Target, the copper-sensing transcriptional repressor CsoR: MTEHEHLHAHDHPHGHTHTHQSHEAIIKRLKRADGHLRSIITMIEEGRECVDIAQQLHAVEKAVCQAKRTLIQDHIDHCLEDTVAALSNGDRSSLEEFKQITKYL

Starting binder, a nanobody numbered sequentially along its chain: EVQLVESGGGLVQPGGSLRLSCAASGRTISTYIMGWFRQAPGQEREFVALIYAFTDNADYSDSAKGRFTISRDNAKNTVYLQMNSLKPEDTGVYFCAADVDDSFEFAYWGQGTQVTVSS

Here is the predicted structure of the unmutated complex.
């Protein structure tokens, strides 16, 4: 007797290797932005000058924006690669996914 | 312009302690993110610790956490790295660095101080 229920662990999409490398860099940048943001909260609690707080906030904003751009660009690269392979078979799923993520640009 | 000069390196036995100093000139370092990095021969520079601008908040690499403490003395314009429970894998050249535009790409570096941990 063979049960298919023991074999339904294939819920992971293609592209794991490329995504894994990019995600490590994105996570590292976001962790540094998180630590920086916590320091800015300390600056506010200590009553530091508003111009200094704003400068530090600007730096965190840039760091988060860069992480977002890297994430989106990596996903676009995946979608383009998959679209080239899939269009010969009439599969448009990668194209639709590409259209969804670009709204965050 | 900021110039950074490290000192305090040396030879120490495993389990020992060292305190590194980074004297800055040209600009007041309290407004910069300051960091310590290290490099073993043939390897890339590795993040060790940083201290944020204006505060005493700090972040550490996994290997440094719990053993190393970064601090700043604004009156002396100096950043310190207290290294305790030293291990042979801590051996390397330690560099002080300043991130003047808050990009974490650290534009200014010292010349480094050698730390050697061996029995």
């Amino acid at each position: 007797m063979t049960e298919h229920e023991h074999l339904h662990a294939h819920d992971h999409p293609h592209g794991h290797t490329h995504t894994h490398q990019s995600h490590e860099a994105i996570i590292k940048r976001l962790k540094r932005a998180d630590g920086h943001l916590r320091s800015i909260i300390t600056m506010i609690e200590e009553g530091r000058e508003c111009v200094d707080i704003a400068q530090q906030l600007h730096a965190v904003e840039k760091a988060v924006c860069q992480a977002k751009r890297t994430l989106i660009q990596d996903h676009i690269d995946h979608c383009l690669e998959d679209t080239v392979a899939a269009l010969s078979n009439g599969d448009r799923s990668s194209l639709e996914e590409f259209k969804q993520i670009t709204k965050y640009l | 312009e900021v110039q950074l000069v490290e000192s305090g390196g040396g030879l120490v036995q495993p389990g020992g302690s060292l305190r590194l100093s980074c004297a800055a000139s040209g600009r007041t370092i309290s407004t910069y993110i300051m960091g310590w990095f290290r490099q073993a021969p043939g390897q890339e520079r590795e993040f060790v610790a940083l201290i944020y601008a204006f505060t005493d908040n700090a972040d550490y690499s996994d290997s440094a956490k719990g053993r190393f403490t970064i601090s700043r003395d604004n009156a002396k314009n100096t950043v310190y790295l207290q290294m305790n429970s030293l291990k042979p894998e801590d051996t390397g050249v330690y560099f002080c660095a300043a991130d003047v535009d808050d990009s974490f790409e650290f534009a200014y570096w010292g010349q480094g101080t050698q730390v050697t941990v061996s029995s």

The site is a mostly helical surface of CsoR, with Arg48 in a loop. From the binder's CDR2, Tyr52 rests against target Gly35, His36 and Ser39 and hydrogen bonds to the His36 backbone. Phe54 lies against target Met43, Asp52 and Gln56, while its backbone bonds to Arg48. Binder Thr55 and Asn57 hydrogen bond to target Ser39 and Thr42, respectively. From CDR3, Asp102 bonds to target Gln56 and touches Ala59, and Phe104 covers target Arg32 and His36.

All structures and binding outcomes here are computed by a structure prediction model rather than measured. Each mutant is made from, and compared with, the best design so far, called the baseline. Substitutions always refer to the binder.

We begin with D102E in CDR3, which is predicted to be tolerated. Like the aspartate, the glutamate hydrogen bonds to target Gln56 and touches Ala59, and its longer side chain also reaches His36. The added contact brings no clear gain, so the baseline stays.

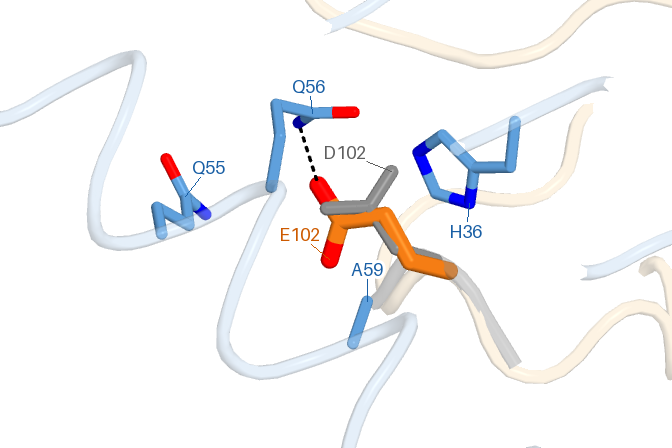
D102E beside target His36, Gln55, Gln56 and Ala59, with the old side chain gray, the new one orange and target residues blue. Here and below, any dashes link polar atoms that lie close in one sampled model; the discussion ignores those that don't recur across predictions.

At the same position, D102V is also predicted to be tolerated. Valine gives up the bond to target Gln56 and the contact with Ala59, and leans on His36 instead. Neither the charge nor the hydrogen bond of Asp102 seems essential. The baseline is unchanged.

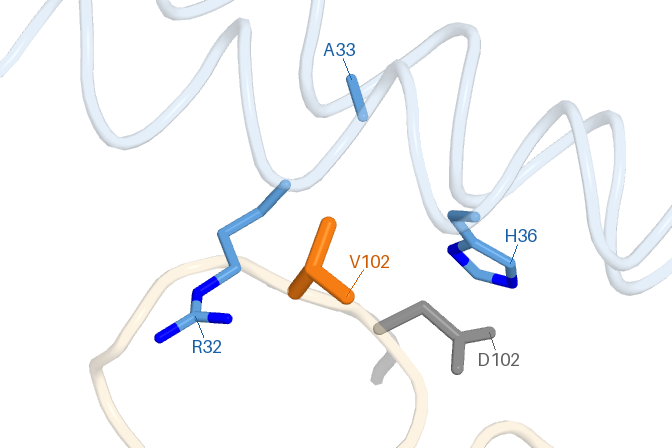
D102V near target Arg32, Ala33 and His36, with the old binder laid onto the new pose.

F54T in CDR2 with F104W in CDR3 is predicted to be damaging. The model cannot place this mutant reliably, so we can reason only from the old contacts. Threonine offers much less surface to target Met43, Asp52 and Gln56, while tryptophan needs more room beside Arg32 and His36. Either could be responsible.

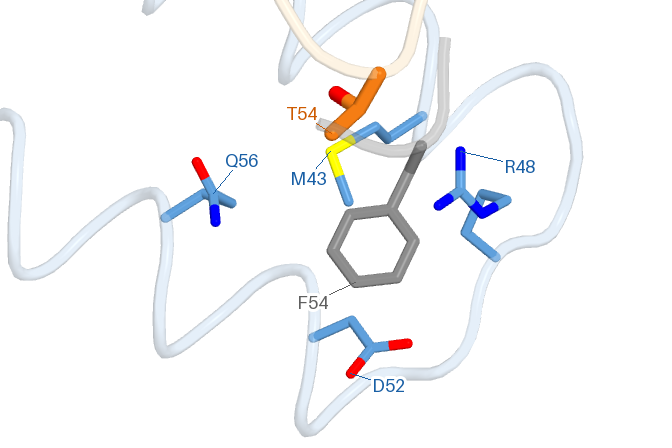
F54T with target Met43, Arg48, Asp52 and Gln56.

The next mutant combines I33V, T55S and N57F, and the prediction is that it is damaging. Its position on the target is uncertain. Ile33, in CDR1, only grazes target His36 in the baseline, so the CDR2 changes are likelier causes: serine lacks the methyl group of Thr55, which sits against target Thr42 and Met43, and phenylalanine cannot make the bond from Asn57 to Thr42.

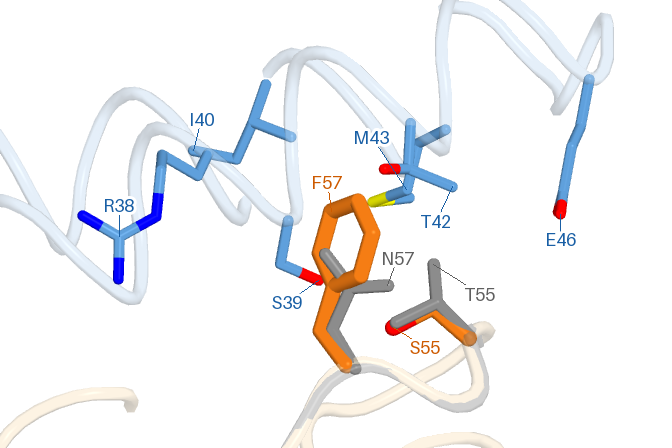
N57F and T55S near target Ser39, Thr42 and Met43, with the mutant laid onto the baseline pose.

Together, I33L, Y52L and F54Q are predicted to be damaging, and no dependable complex emerges. Besides the marginal change at Ile33, this mutant removes both aromatic rings of CDR2, along with the bond from Tyr52 to the backbone of target His36. The cost cannot be divided among the substitutions.

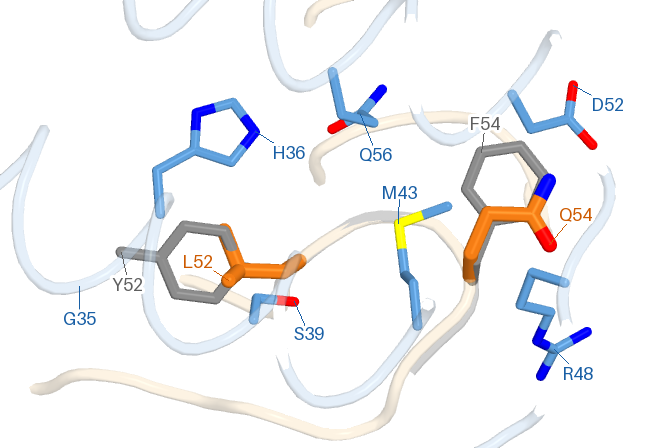
Y52L and F54Q laid onto the baseline pose, among target Gly35, His36, Ser39, Met43, Asp52 and Gln56.

For T55V with D59N, both in CDR2, the predicted verdict is tolerated. Valine has nearly the shape of threonine, and it stays against target Ser39, Thr42 and Met43 despite losing the hydrogen bond to Ser39. Binder residue 59 shifts from brushing target Gly35 to brushing Lys31 and Arg32. Elsewhere, binder Leu50 meets target Arg32, Tyr52 bonds to that arginine's backbone, and Phe104 reaches target Ala63. Shape may matter more than the hydroxyl at position 55, though these gains could mask a loss. We keep the baseline.

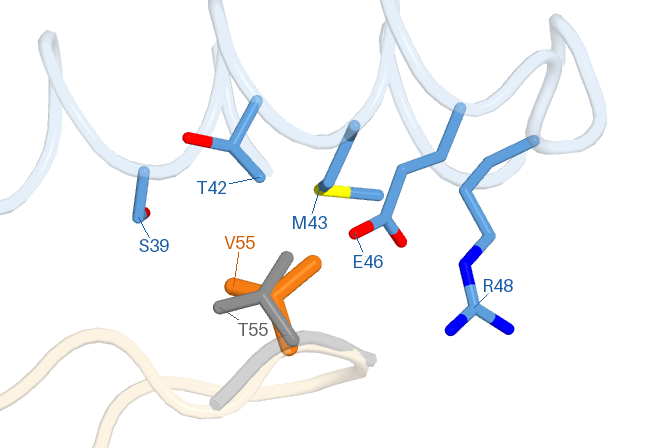
T55V with target Ser39, Thr42, Met43, Glu46 and Arg48.

Y52M, on its own, is predicted to be damaging and leaves the binding pose unresolved. Tyrosine lays a flat ring over target Gly35, where the lack of a side chain lets it approach the helix closely, and bonds to the His36 backbone. Flexible methionine has neither ring nor hydroxyl. This substitution shows that Tyr52 matters in the model, without telling us which feature matters more.

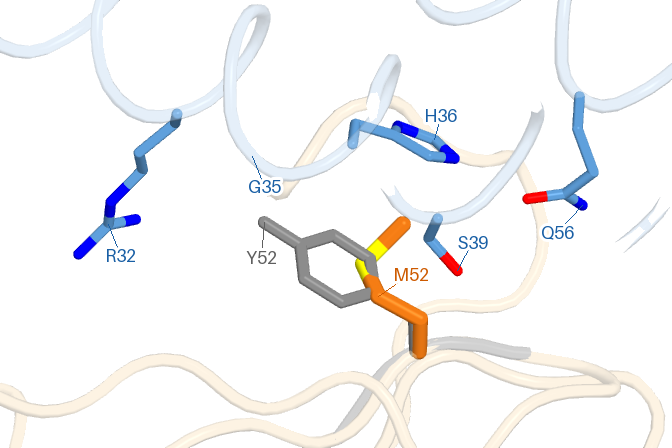
Y52M laid onto the baseline pose, near target Arg32, Gly35, His36 and Ser39.

Pairing Y52T with F104Y is predicted to be damaging too, with no trustworthy placement. Threonine is probably too short to span target Gly35, His36 and Ser39 as Tyr52 does. That could explain the result, so we learn little about the added hydroxyl at position 104.

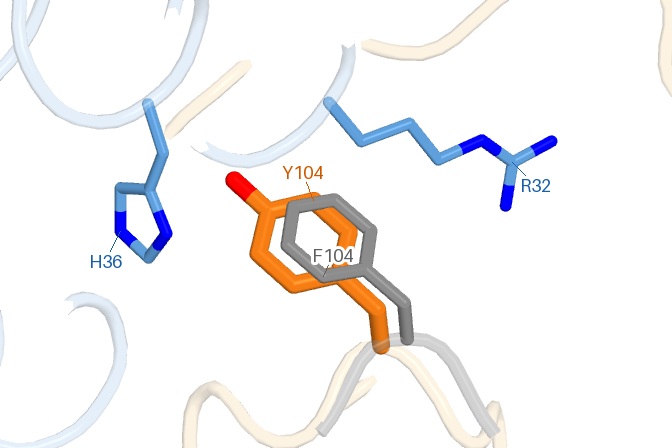
F104Y beside target Arg32 and His36, with the mutant laid onto the baseline pose.

With Y52V and T55A, the prediction is again damaging, and the model settles on no clear pose. Both side chains shrink, presumably uncovering the helix from target Gly35 to Met43, and neither keeps the hydroxyl that could bond to His36 or Ser39.

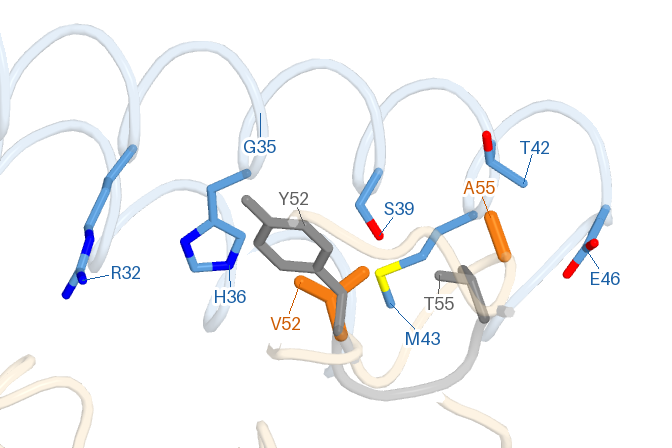
Y52V and T55A laid onto the baseline pose, along target Gly35, His36, Ser39, Thr42 and Met43.

The single substitution T55I is predicted to be damaging, and the complex becomes uncertain. Isoleucine loses the bond to target Ser39, but so does valine, which is tolerated alongside D59N. The extra carbon is therefore a plausible culprit, suggesting that space beside target Thr42 and Met43 is tight.

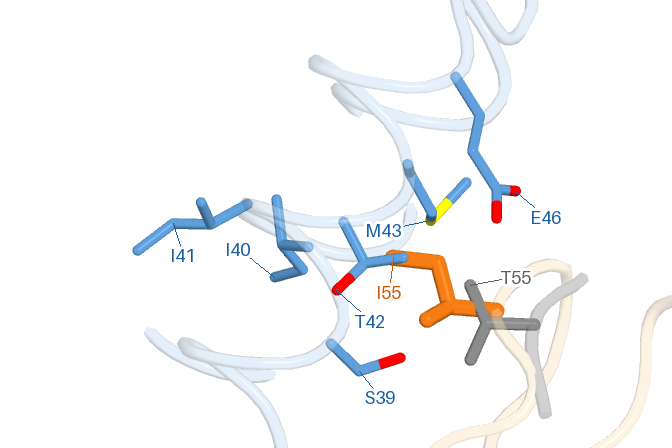
T55I laid onto the baseline pose, near target Ser39, Thr42, Met43 and Glu46.

A mutant carrying Y52Q, F54N and T55R is predicted to be damaging. Without a reliable structure, we can note only that polar amides replace both rings and that a long, charged arginine enters the apparently narrow space by target Thr42 and Met43. Added hydrogen bonding groups do not seem to make up for lost fit.

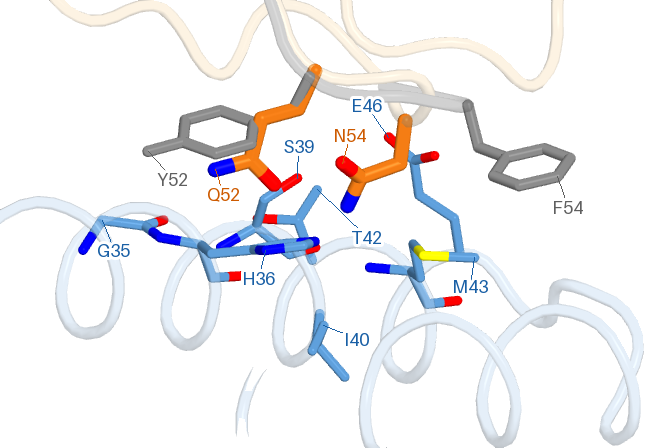
F54N and Y52Q laid onto the baseline pose, near target Gly35, His36, Ser39 and Met43.

F54N together with D102E is predicted to be damaging, and its pose is also in doubt. Since D102E alone is tolerated on this baseline, suspicion falls on F54N. Asparagine could still make the backbone bond to target Arg48, so the likely loss is the ring's broad contact with Met43, Asp52 and Gln56.

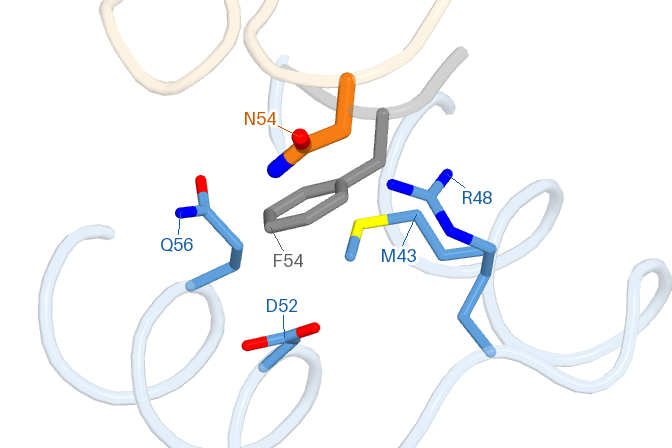
F54N with target Met43, Arg48, Asp52 and Gln56.

Back in CDR3, F104D is predicted to be advantageous. Where phenylalanine lies against target Arg32 and His36, aspartate forms a salt bridge with Arg29, contacts Ala63 and makes a backbone hydrogen bond to Arg32. This end of the site is rich in arginine, and a negative charge appears to suit it better than a nonpolar ring. The mutant becomes the baseline.

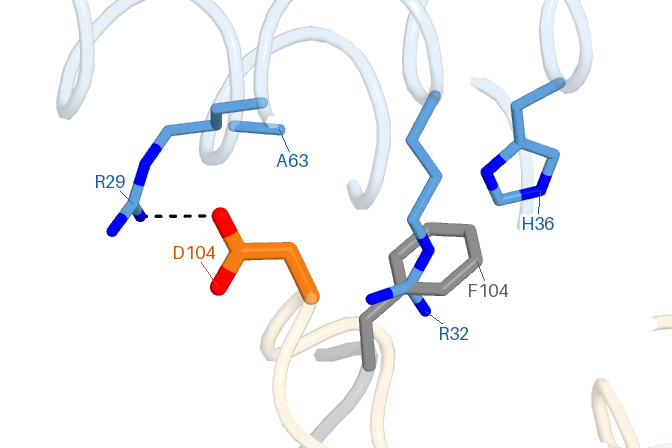
F104D with target Arg29, Arg32, His36 and Ala63.

The combination of Y52S, N57Y and D104Q is predicted to be strongly damaging, and the model finds no convincing arrangement. Serine removes the ring over target Gly35, tyrosine puts bulk where Asn57 bonds to Thr42, and neutral glutamine cannot form the salt bridge with Arg29. Any or all may contribute.

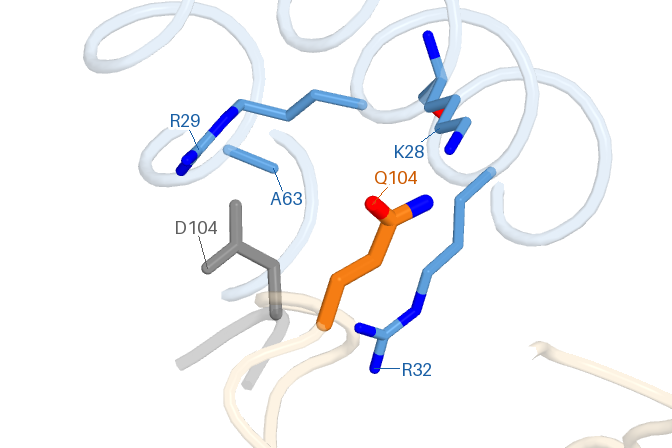
D104Q laid onto the baseline pose, near target Lys28, Arg29, Arg32 and Ala63.

T31S in CDR1 with D102P in CDR3 is predicted to be tolerated. Binder residue 31 only skims target Gln56, before and after. In this baseline Asp102 has just glancing contacts with target Gln55, His58, Ala59 and Lys62, and proline is similarly loose near Arg32, His36 and Ala59. Neither position seems to bear much load, and the baseline stands.

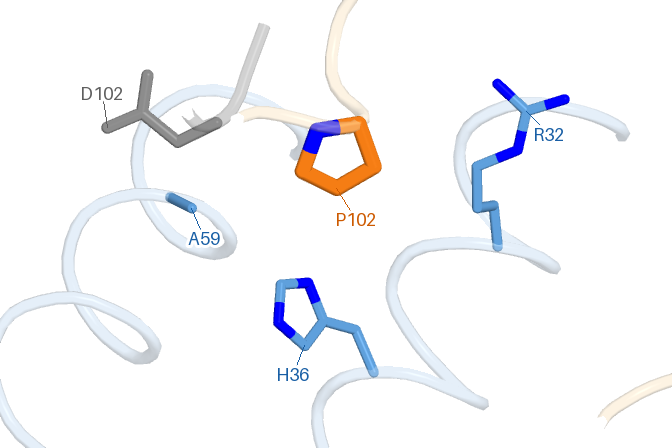
D102P near target Arg32, His36 and Ala59, with the old binder laid onto the new pose.

Introducing T28S, D101T and S103P is predicted to be advantageous. Binder residue 28, in CDR1, makes no lasting contact in either form. In CDR3, Asp101 merely grazes target Lys62, whereas Thr101 settles against target Gln55 and Ala59. Ser103 has no steady partner, but Pro103 rests on target Arg32 and His36, and its ring may also stiffen the loop.

Other contacts shift as well. Binder Phe47, in the framework, meets target Arg32, binder Asp59 forms a salt bridge with that arginine, and the Val100 backbone bonds to target Gln56, which Phe54 no longer touches. The CDR3 substitutions are the likelier source of the gain, though neither is tested alone. All three are carried into the new baseline.

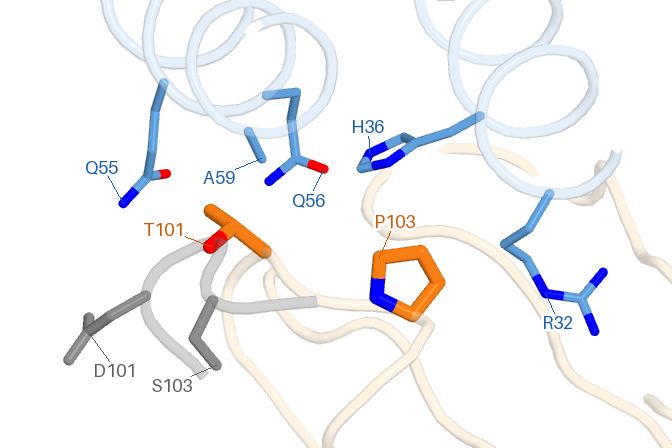
D101T and S103P with target Arg32, His36, Gln55, Gln56 and Ala59, the old binder laid onto the new pose.

F54Y with D59N is predicted to be tolerated. Tyrosine keeps the phenylalanine's contacts, regains target Gln56 and adds a hydrogen bond to target Asp52. Binder Asn59 loses the salt bridge to Arg32 but still touches it, and bonds to the backbone of target Lys31. Meanwhile Asp104 trades packing on Arg32 for a salt bridge to it and packs against Arg29, while Asn57 loses its bond to Thr42. Gains and losses seem to cancel, and the baseline is retained.

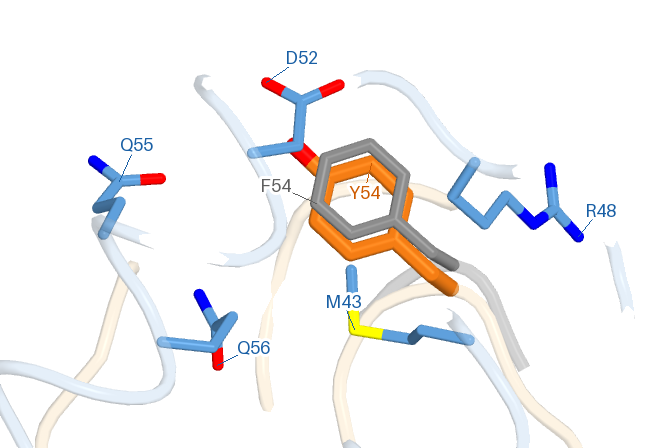
F54Y with target Met43, Arg48, Asp52, Gln55 and Gln56.

The CDR3 pair V100Q and E105D is predicted to be advantageous. Gln100 makes the same backbone bond to target Gln56 as valine, and residue 105 has no stable target contact before or after. Binder Phe54 recovers its contact with Gln56, while Asp104 stops packing against Arg32. These contacts do not really explain the gain. Both substitutions join the baseline.

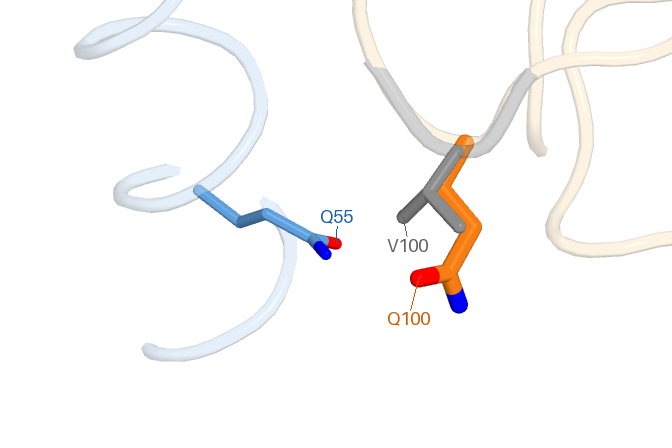
V100Q beside target Gln55.

F54G combined with T101D is predicted to be strongly damaging, with no credible pose. Glycine strips away the side chain that covers target Met43, Asp52 and Gln56, and may loosen CDR2. Aspartate restores a charge where Thr101 fits against target Gln55 and Ala59. Their separate effects are unknown.

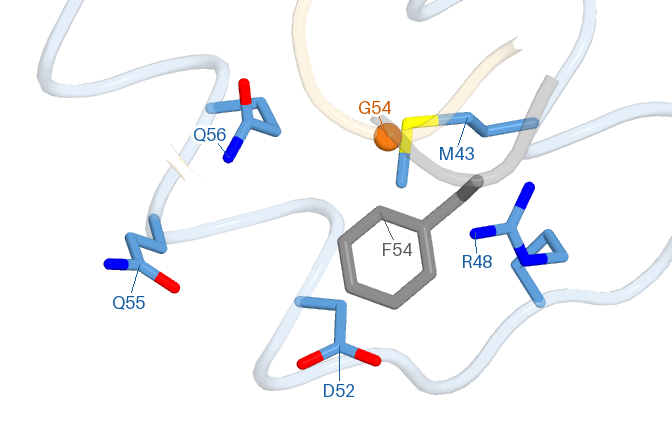
F54G with target Met43, Arg48, Asp52, Gln55 and Gln56.

The best design overall carries T28S, V100Q, D101T, S103P, F104D and E105D. It is predicted to bind far better than the starting nanobody, and its interface is modelled with confidence.

Its sequence: EVQLVESGGGLVQPGGSLRLSCAASGRSISTYIMGWFRQAPGQEREFVALIYAFTDNADYSDSAKGRFTISRDNAKNTVYLQMNSLKPEDTGVYFCAADQTDPDDFAYWGQGTQVTVSS

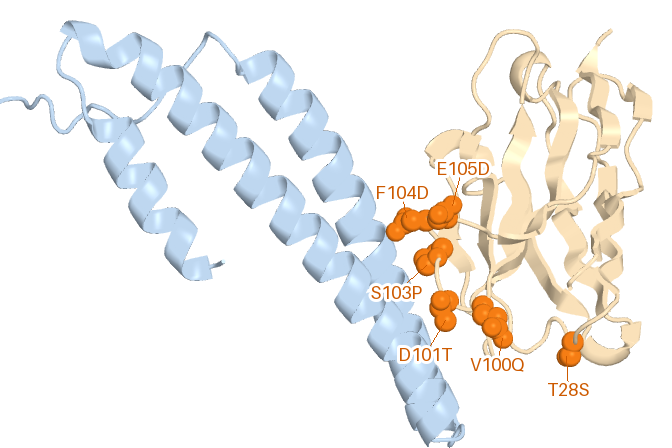
The whole final complex, with the target pale blue, the binder pale orange and side chains that differ from the start as orange spheres.

What does this surface want from a binder? The predictions favor an aromatic core in CDR2: tyrosine at position 52, lying over target Gly35 and bonding to the backbone of Arg32 and His36, and phenylalanine or tyrosine at 54, against target Met43, Asp52 and Gln56. Position 55 suits a small branched side chain, threonine or possibly valine. Asn57 supplies a bond to target Thr42, although it is never changed alone.

Toward the target's arginines, the predictions favor aspartate at binder position 104, paired with Arg29. Target Arg32 is met by binder Phe47, Leu50, Pro103 and Asp59, the last of which appears replaceable by asparagine. Thr101 provides a compact, neutral fit against target Gln55 and Ala59, and Gln100 holds target Gln56 through a backbone bond. Position 102 accepts varied side chains.

The changes to avoid, on these predictions, are removing the ring at 52 or 54 and enlarging the side chain at 55. An added hydrogen bond or contact does not by itself promise a better design.